Designing a minibinder against the ribosomal processing cysteine protease Prp

The site on the protease Prp poses a problem of shape. It is mostly helical and rich in alanine, with a few larger nonpolar residues and scattered polar groups. Alanine offers only a methyl group, so a binder must supply much of the packing itself. The starting design, an 84-residue minibinder, approaches with an N-terminal loop and two helices. All structures and binding effects here are computed, and none is measured.

Target sequence: MLEVRFRRDSRDRLSSVVSRGHAEQGEPGEDVACAAVSALLQAAWAGLTDVAHVPVSGHRRSGDLLMRWPDDARDRTDVHAIVATAELAIEQIAKQYRGAIRYVREPEPGAELGGENRGTPASKGHAR

Starting binder: MSFEIDEEVDLSSPEAVVEWLIKIFRKALEEYLKKSGPDEKSKERLLAVLEKLEEAVEEIFEEVREIFERAEERRRRRRSSSSS

Modelled complex:
Amino acid sequence: MLEVRFRRDSRDRLSSVVSRGHAEQGEPGEDVACAAVSALLQAAWAGLTDVAHVPVSGHRRSGDLLMRWPDDARDRTDVHAIVATAELAIEQIAKQYRGAIRYVREPEPGAELGGENRGTPASKGHAR
Amino acid sequence: MSFEIDEEVDLSSPEAVVEWLIKIFRKALEEYLKKSGPDEKSKERLLAVLEKLEEAVEEIFEEVREIFERAEERRRRRRSSSSS
């Protein structure tokens, strides 16, 4: 089984992807679906580095991928377009091949509440 | 309307697999652009990523197939060595 985890930071921006596992001997369509997910991740990686010119950190090994992009790139609409489109495609493949591919959306490990929740709620009415 | 893929992968050739995957990416691209509104820069980036996808599929598909065939060969040898 192949598991793909799309991670969002504390500001709800796509920040990294982790992929783990490998195709087991299953139906030929399942093995191809796993390869397709890997190809989409490689295309997203190349899209960030070669098309958007964003440095990607992490590693790429058989059955083990981590790709992460820097905080200052996460608000760029072109960066988001690349990674969100890959997410949409992978999610759809995973829905079709649930026995072979698990798609997960989750927060970054250690991503916690920032200080933004310290705002005061709207105060009582006071003026007319 | 949810984005859905309603076509089974065509396993008749590597080219058919590539066409299937390109169709999936194009549908995801269209869904993303519909949701995000007009953005010429994002559209250009996504079309360039489509070219990267075509390259990645050719390389990864061959590597995965080789690994699968080697694992299949080892499994076959183990099955032929009997243990009670």
């Amino acid at each position: 089984m192949l598991e793909v985890r799309f991670r969002r930071d504390s500001r709800d921006r796509l920040s990294s992807v982790v992929s783990r596992g490998h195709a087991e001997q299953g139906e030929p369509g399942e093995d191809v679906a796993c390869a397709a997910v890997s190809a989409l991740l490689q295309a997203a990686w190349a899209g960030l580095t070669d098309v958007a010119h964003v440095p990607v950190s992490g590693h790429r090994r058989s059955g083990d991928l981590l790709m992460r992009w820097p905080d200052d790139a996460r608000d760029r609409t072109d960066v988001h377009a690349i990674v969100a489109t890959a997410e949409l495609a992978i999610e759809q493949i995973a829905k079709q091949y649930r026995g072979a591919i698990r798609y997960v959306r989750e927060p970054e490990p250690g991503a916690e509440l920032g200080g933004e929740n310290r705002g005061t709620p709207a105060s009582k009415g006071h003026a007319r | 309307m949810s984005f859905e893929i309603d076509e089974e992968v065509d396993l008749s050739s590597p080219e058919a697999v590539v066409e299937w995957l390109i169709k999936i990416f194009r549908k995801a691209l269209e869904e993303y652009l519909k949701k995000s509104g007009p953005d010429e820069k994002s559209k250009e980036r996504l079309l360039a990523v489509l070219e990267k996808l075509e390259e990645a599929v050719e390389e990864i598909f061959e590597e995965v197939r080789e690994i699968f065939e080697r694992a299949e060969e080892r499994r076959r040898r183990r099955r032929s060595s009997s243990s009670s």

Each mutant is made from, and compared with, the best design so far, called the parent sequence. Swaps are always in the binder.

Mutant 1. The swaps are F to E at position 3 and L to M at position 46. F3 lies in the loop against target L88 and Q92, and L46, in helix 2, rests on target A81 and T85. Predicted binding falls far short of the parent sequence. No reliable pose emerges. A charge replacing a packed ring could be costly, but the two effects cannot be separated.

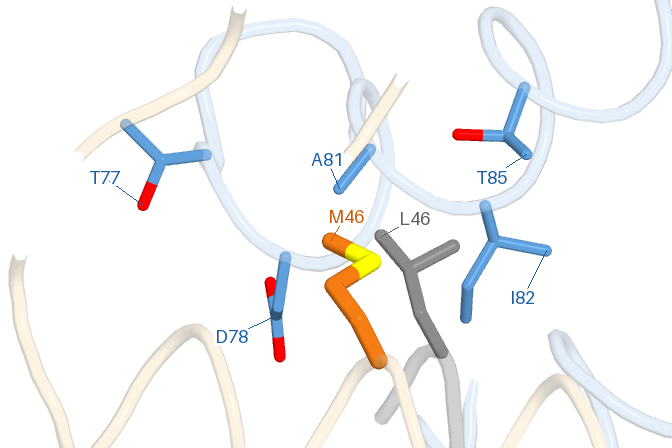
L to M at position 46, overlaid on the earlier pose near target A81 and T85, with the old side chain gray, the new one orange and target residues blue. Throughout, dashed lines are the polar contacts of just the one model drawn; the discussion ignores those that don't recur across predictions.

Mutant 2. Helix 1 takes E to Q at position 31 and Y to I at position 32. E31 has no steady contact, while Y32 packs against target H80, A81 and A84 and hydrogen-bonds to H80 and the A81 backbone. One would expect this mutant to bind much more weakly than the parent sequence. Its placement is uncertain. Isoleucine has neither ring nor hydroxyl, making it the likelier cause.

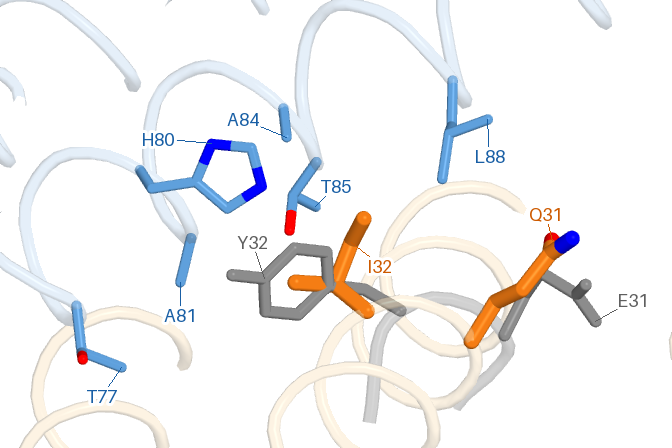
Y to I at position 32 and E to Q at position 31, with target H80, A81, A84 and L88.

Mutant 3. V to M at position 17 accompanies Y to I at position 32. V17, in helix 1, touches target V32, and binder Y32 bonds to target H80. The pair's predicted standing is far below the parent sequence. Again no convincing complex forms. The swap shared with mutant 2 casts suspicion on position 32, without clearing M17.

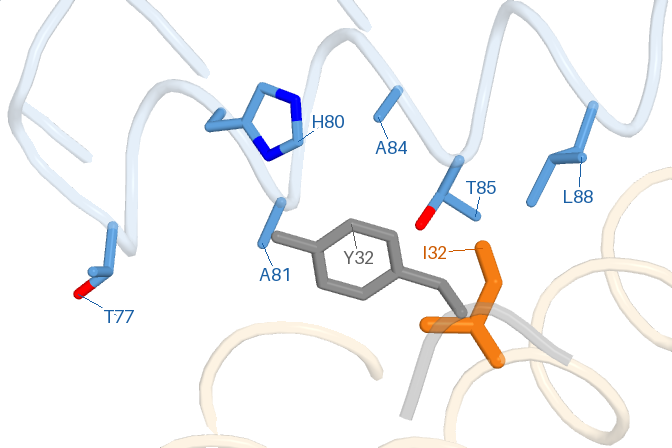
Y to I at position 32, overlaid on the earlier pose near target H80, A81 and A84.

Mutant 4. The swaps are E to A at position 31, Y to M at position 32 and S to N at position 42. E31 is free, Y32 sits by target H80, and S42, in helix 2, hydrogen-bonds to the target T77 backbone. These swaps likely make a much looser binder. The pose is unresolved. Methionine cannot reproduce tyrosine's hydrogen bonds, though the other swaps may contribute.

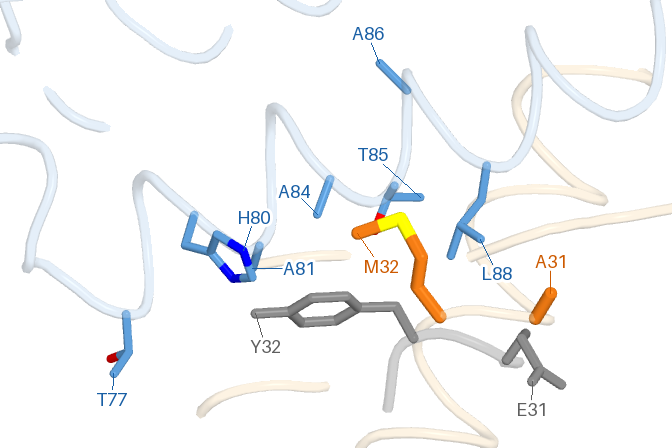
Y to M at position 32 and E to A at position 31, overlaid on the earlier pose near target H80, A81 and L88.

Mutant 5. V becomes A at positions 9 and 49. Loop residue V9 grazes target G29, V32 and Y97, and V49, in helix 2, packs against target A43 and I82. Modelled binding badly underperforms the parent sequence. Neither alanine holds a contact, and the binder shifts, bringing its F68 onto target V32 but breaking the bond from its Y32 to target A81. Methyl groups are probably too short here.

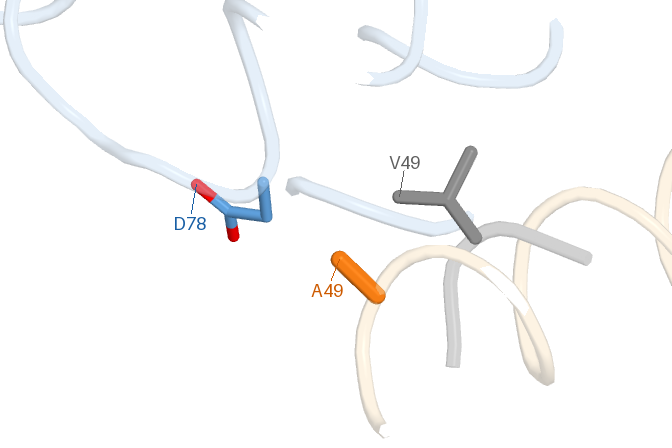
V to A at position 49 near target D78, with the old binder overlaid on the new pose.

Mutant 6. Helix 2 takes V to Y at position 49 and V to W at position 64. V49 meets target A43 and I82, while V64 has no regular partner. Much weaker binding is expected. Y49 hydrogen-bonds to the target A43 backbone and adds packing on A44, G47 and V51, and W64 reaches target A35. However, the binder moves, its F3 leaving target Q92 and its L11 leaving target P28. The large rings may gain local contacts at the expense of overall fit.

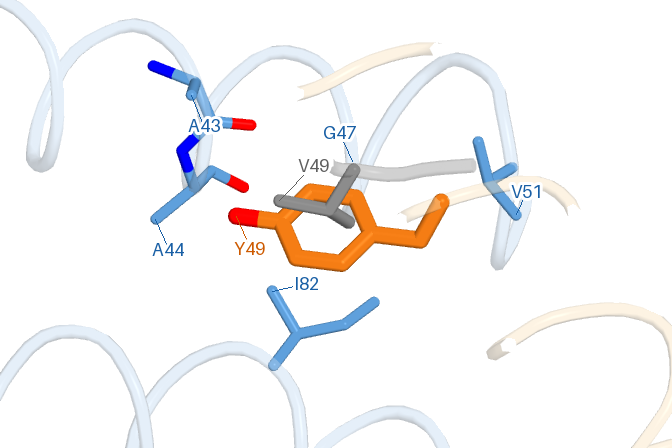
V to Y at position 49, with target A43, A44, G47, V51 and I82.

Mutant 7. The only swap is E to R at position 8, a loop residue without a steady contact. In the prediction, it ranks above the parent sequence. R8 lies against target Q96 and Y97. Binder V9 and A71 gain target V32 and P28 respectively, while binder W20 loses target Y97. Arginine's long chain and flat tip plausibly suit these amide and aromatic partners. This mutant becomes the parent sequence.

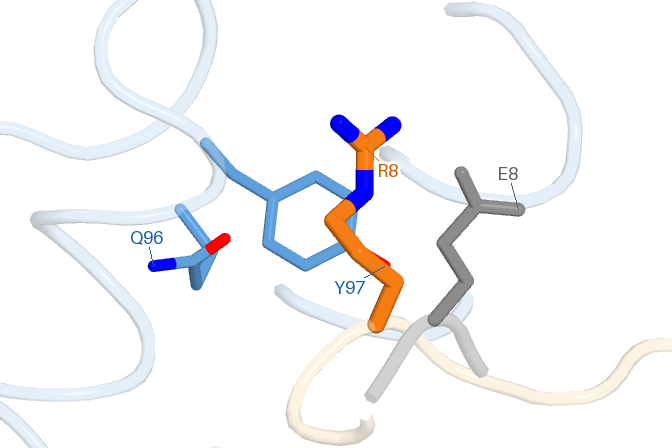
E to R at position 8, with target Q96 and Y97.

Mutant 8. The swaps are M to W at position 1, F to H at position 3 and I to L at position 24. M1 touches target K95, F3 touches target Q92, and I24, in helix 1, packs against target A89 and I93. The set likely loosens binding greatly. No dependable pose is found, leaving the cause open, although this is another setback involving F3.

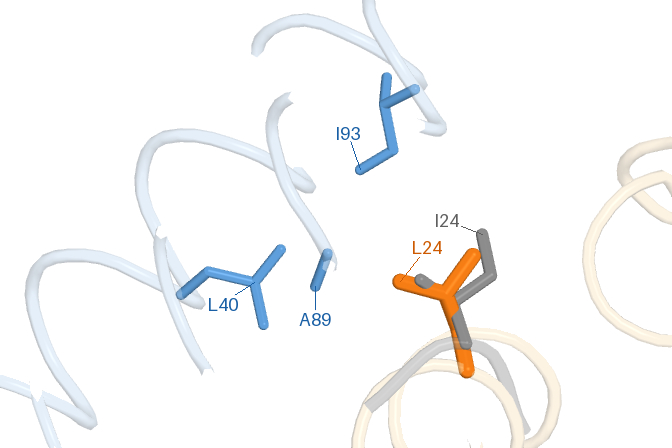
I to L at position 24, with target L40, A89 and I93.

Mutant 9. The swaps are L to N at position 29, R to L at position 45 and R to Q at position 74. L29 brushes target T85, and R74 brushes target Q25, G26 and P28. R45, in helix 2, packs on and hydrogen-bonds to target V51 and forms a salt bridge with target D78, but lies near the like-charged target R76. Predicted binding underperforms the parent sequence. L45 packs against target V51, D78 and I82, N29 still skims target T85, and Q74 disengages. Binder V49 and A71 lose target A43 and P28. Any of the swaps could be responsible.

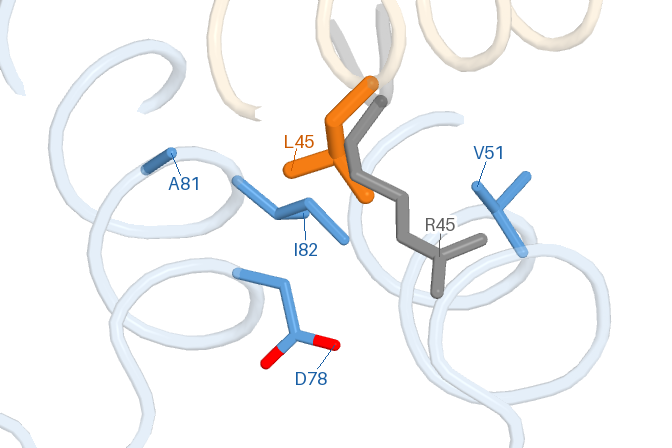
R to L at position 45, with target V51, D78 and I82.

Mutant 10. The swap is Y to F at position 32, where tyrosine packs against target H80, A81 and A84 and hydrogen-bonds to H80. One would expect far weaker binding than from the parent sequence. F32 keeps that packing but loses the bond. Since only the hydroxyl is removed, it appears to be a key anchor.

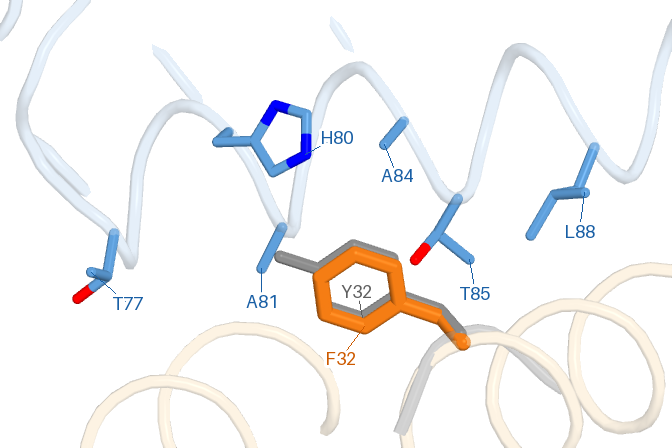
Y to F at position 32, with target H80, A81 and A84.

Mutant 11. I to M at position 24 joins L to Y at position 46. I24 covers target A89 and I93, and L46 covers target A81 and T85. The pair's computed standing is far beneath the parent sequence. The binder has no well-defined placement. Either flexible methionine or bulky tyrosine could disturb the fit.

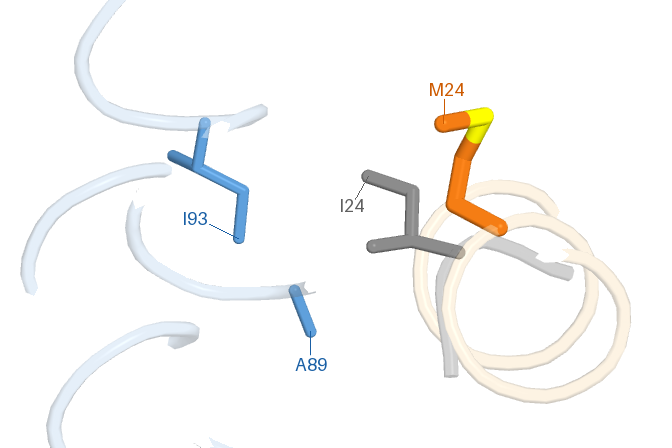
I to M at position 24, overlaid on the earlier pose near target A89 and I93.

Mutant 12. The swaps are Y to Q at position 32 and S to A at position 42. Y32 bonds to target H80, and S42 now only skims target T77, D78 and A81. The result is likely a much looser binder. Q32 touches only target A84, and A42 grazes target T77. Binder E7 gains a backbone bond to target Q96, while binder I67 loses target P28. A polar group alone seems unable to replace tyrosine.

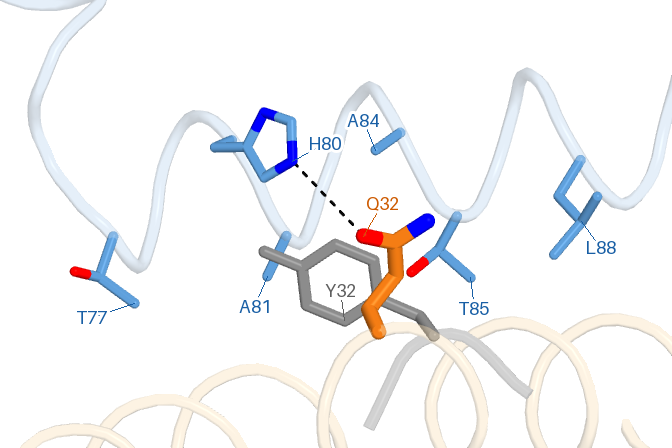
Y to Q at position 32, with target H80, A81 and A84.

Mutant 13. Helix 2 takes R to V at position 45, I to M at position 60 and E to V at position 72. R45 pairs with target D78 near target R76, I60 touches target A35, and E72 is free. Modelled binding outperforms the parent sequence. V45 packs against target V51, D78 and I82, M60 reaches target S38 and A39, and V72 stays uninvolved. The salt bridge is apparently dispensable, perhaps because the repulsion goes with it. L45 had the same partners in mutant 9, so these contacts do not explain the gain, and no single swap earns the credit. All three are carried forward.

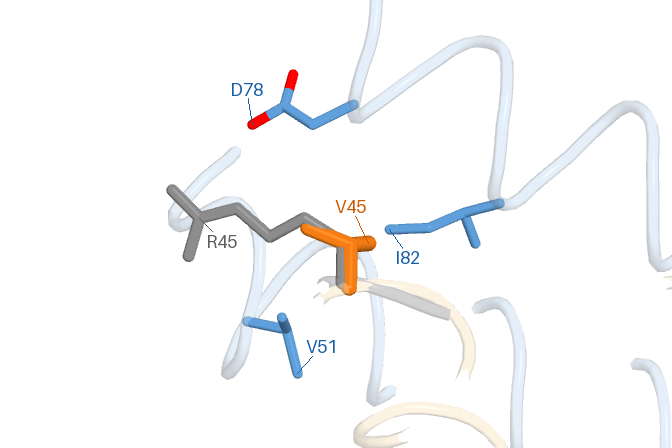
R to V at position 45, with target V51, D78 and I82.

Mutant 14. The single swap is L to Y at position 46, where leucine rests on target A81 and T85. This mutant is expected to bind much less tightly than the parent sequence. Y46 finds no steady contact, and binder V45 loses target V51, although binder L11 gains target V32. The ring probably cannot fit where leucine does, which could also explain mutant 11.

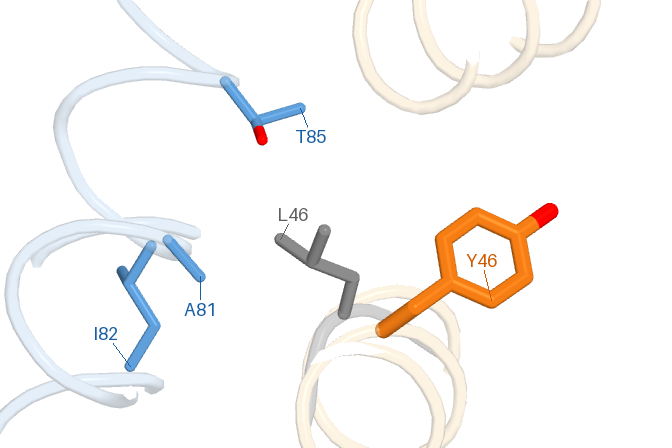
L to Y at position 46, with target A81, I82 and T85.

Mutant 15. The swaps are R to M at position 8, L to Y at position 46 and V to P at position 57. R8 now lightly touches target Q96 and Y97, L46 packs on target A81 and T85, and V57 grazes target A39. The set's predicted rank is far below the parent sequence. No trustworthy pose results. Y46 is already unfavorable alone, and proline may also disrupt helix 2.

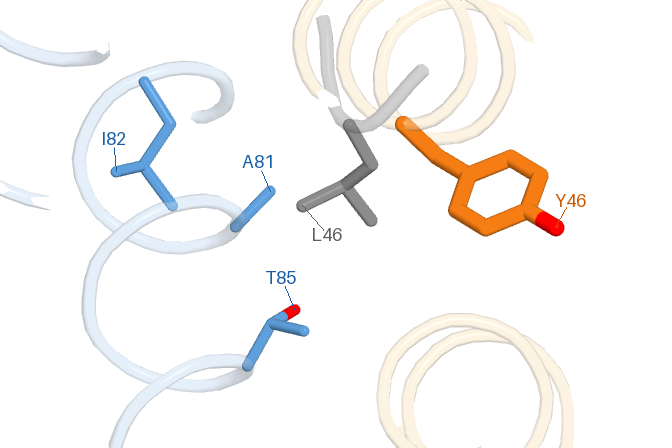
L to Y at position 46, with target A81, I82 and T85.

Mutant 16. R to M at position 8 comes with A to L at position 28 and S to F at position 42. R8 skims target Q96 and Y97, A28 in helix 1 packs against target L88 and A89, and S42 brushes target T77 and A81. Binding is likely far looser. The complex is poorly defined. Enlarging two small residues may hold the helices off the target, though losing R8 could also matter.

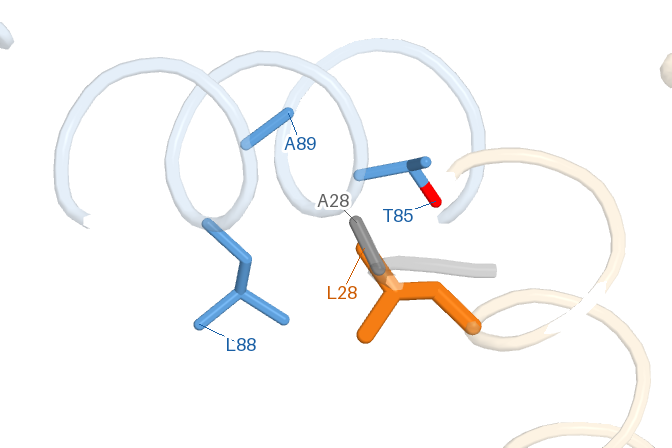
A to L at position 28, with target T85, L88 and A89.

Mutant 17. The loop takes E to K at position 4 and E to A at position 7. E4 has no lasting contact, and E7 just reaches target Q96. Predicted binding surpasses the parent sequence. K4 grazes target Q92, while A7 packs against target I93 and Q96 and makes a backbone hydrogen bond to Q96. Binder V9 gains target A33 and Y97. A less acidic loop with a smaller residue at position 7 may settle closer, though neither swap is tested alone. Both are kept.

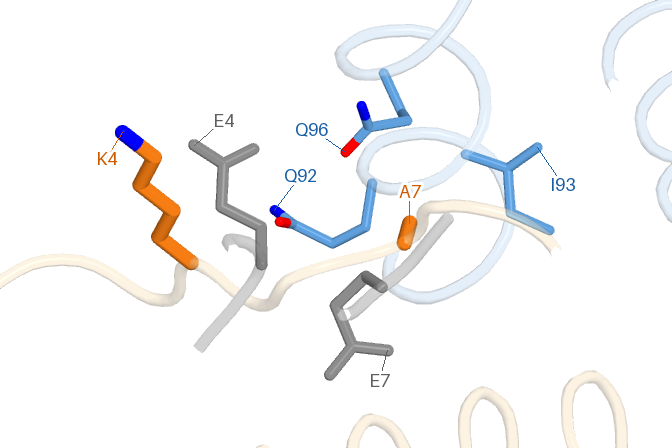
E to A at position 7 and E to K at position 4, with target Q92, I93 and Q96.

Mutant 17 is the best design overall, combining the swaps of mutants 7, 13 and 17. It is predicted to bind far better than the starting design, with a confidently modelled interface.

Final binder: MSFKIDARVDLSSPEAVVEWLIKIFRKALEEYLKKSGPDEKSKEVLLAVLEKLEEAVEEMFEEVREIFERAVERRRRRRSSSSS

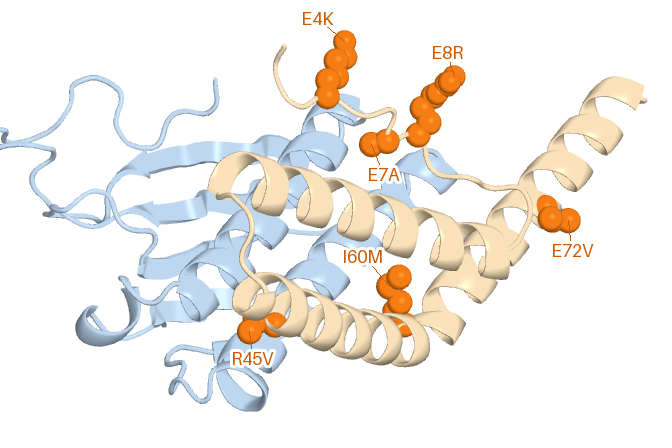
The whole final complex, with the target pale blue, the binder pale orange and side chains that differ from the start as orange spheres.

The predictions favor a close nonpolar fit with a few well-placed hydrogen bonds. The clearest requirements are tyrosine at binder position 32, with its hydroxyl at target H80, and leucine rather than tyrosine at position 46, against target A81 and T85. Binder W20, L21, I24, F25 and A28 cover target A36, L40, T85, L88, A89 and I93, while binder V45, V49, L53 and M60 follow target V51, I82, A43 and A39. Binder K52 keeps a salt bridge to target D50.

In the loop, the predictions favor keeping F3, placing arginine at position 8 and, as a pair, lysine at 4 and alanine at 7. The loop's backbone then bonds to target Q92, Q96 and Y97. On the weaker evidence of combined swaps, they argue against polar residues at position 3, replacing I24, enlarging A28 or S42, and making V49 much smaller or larger.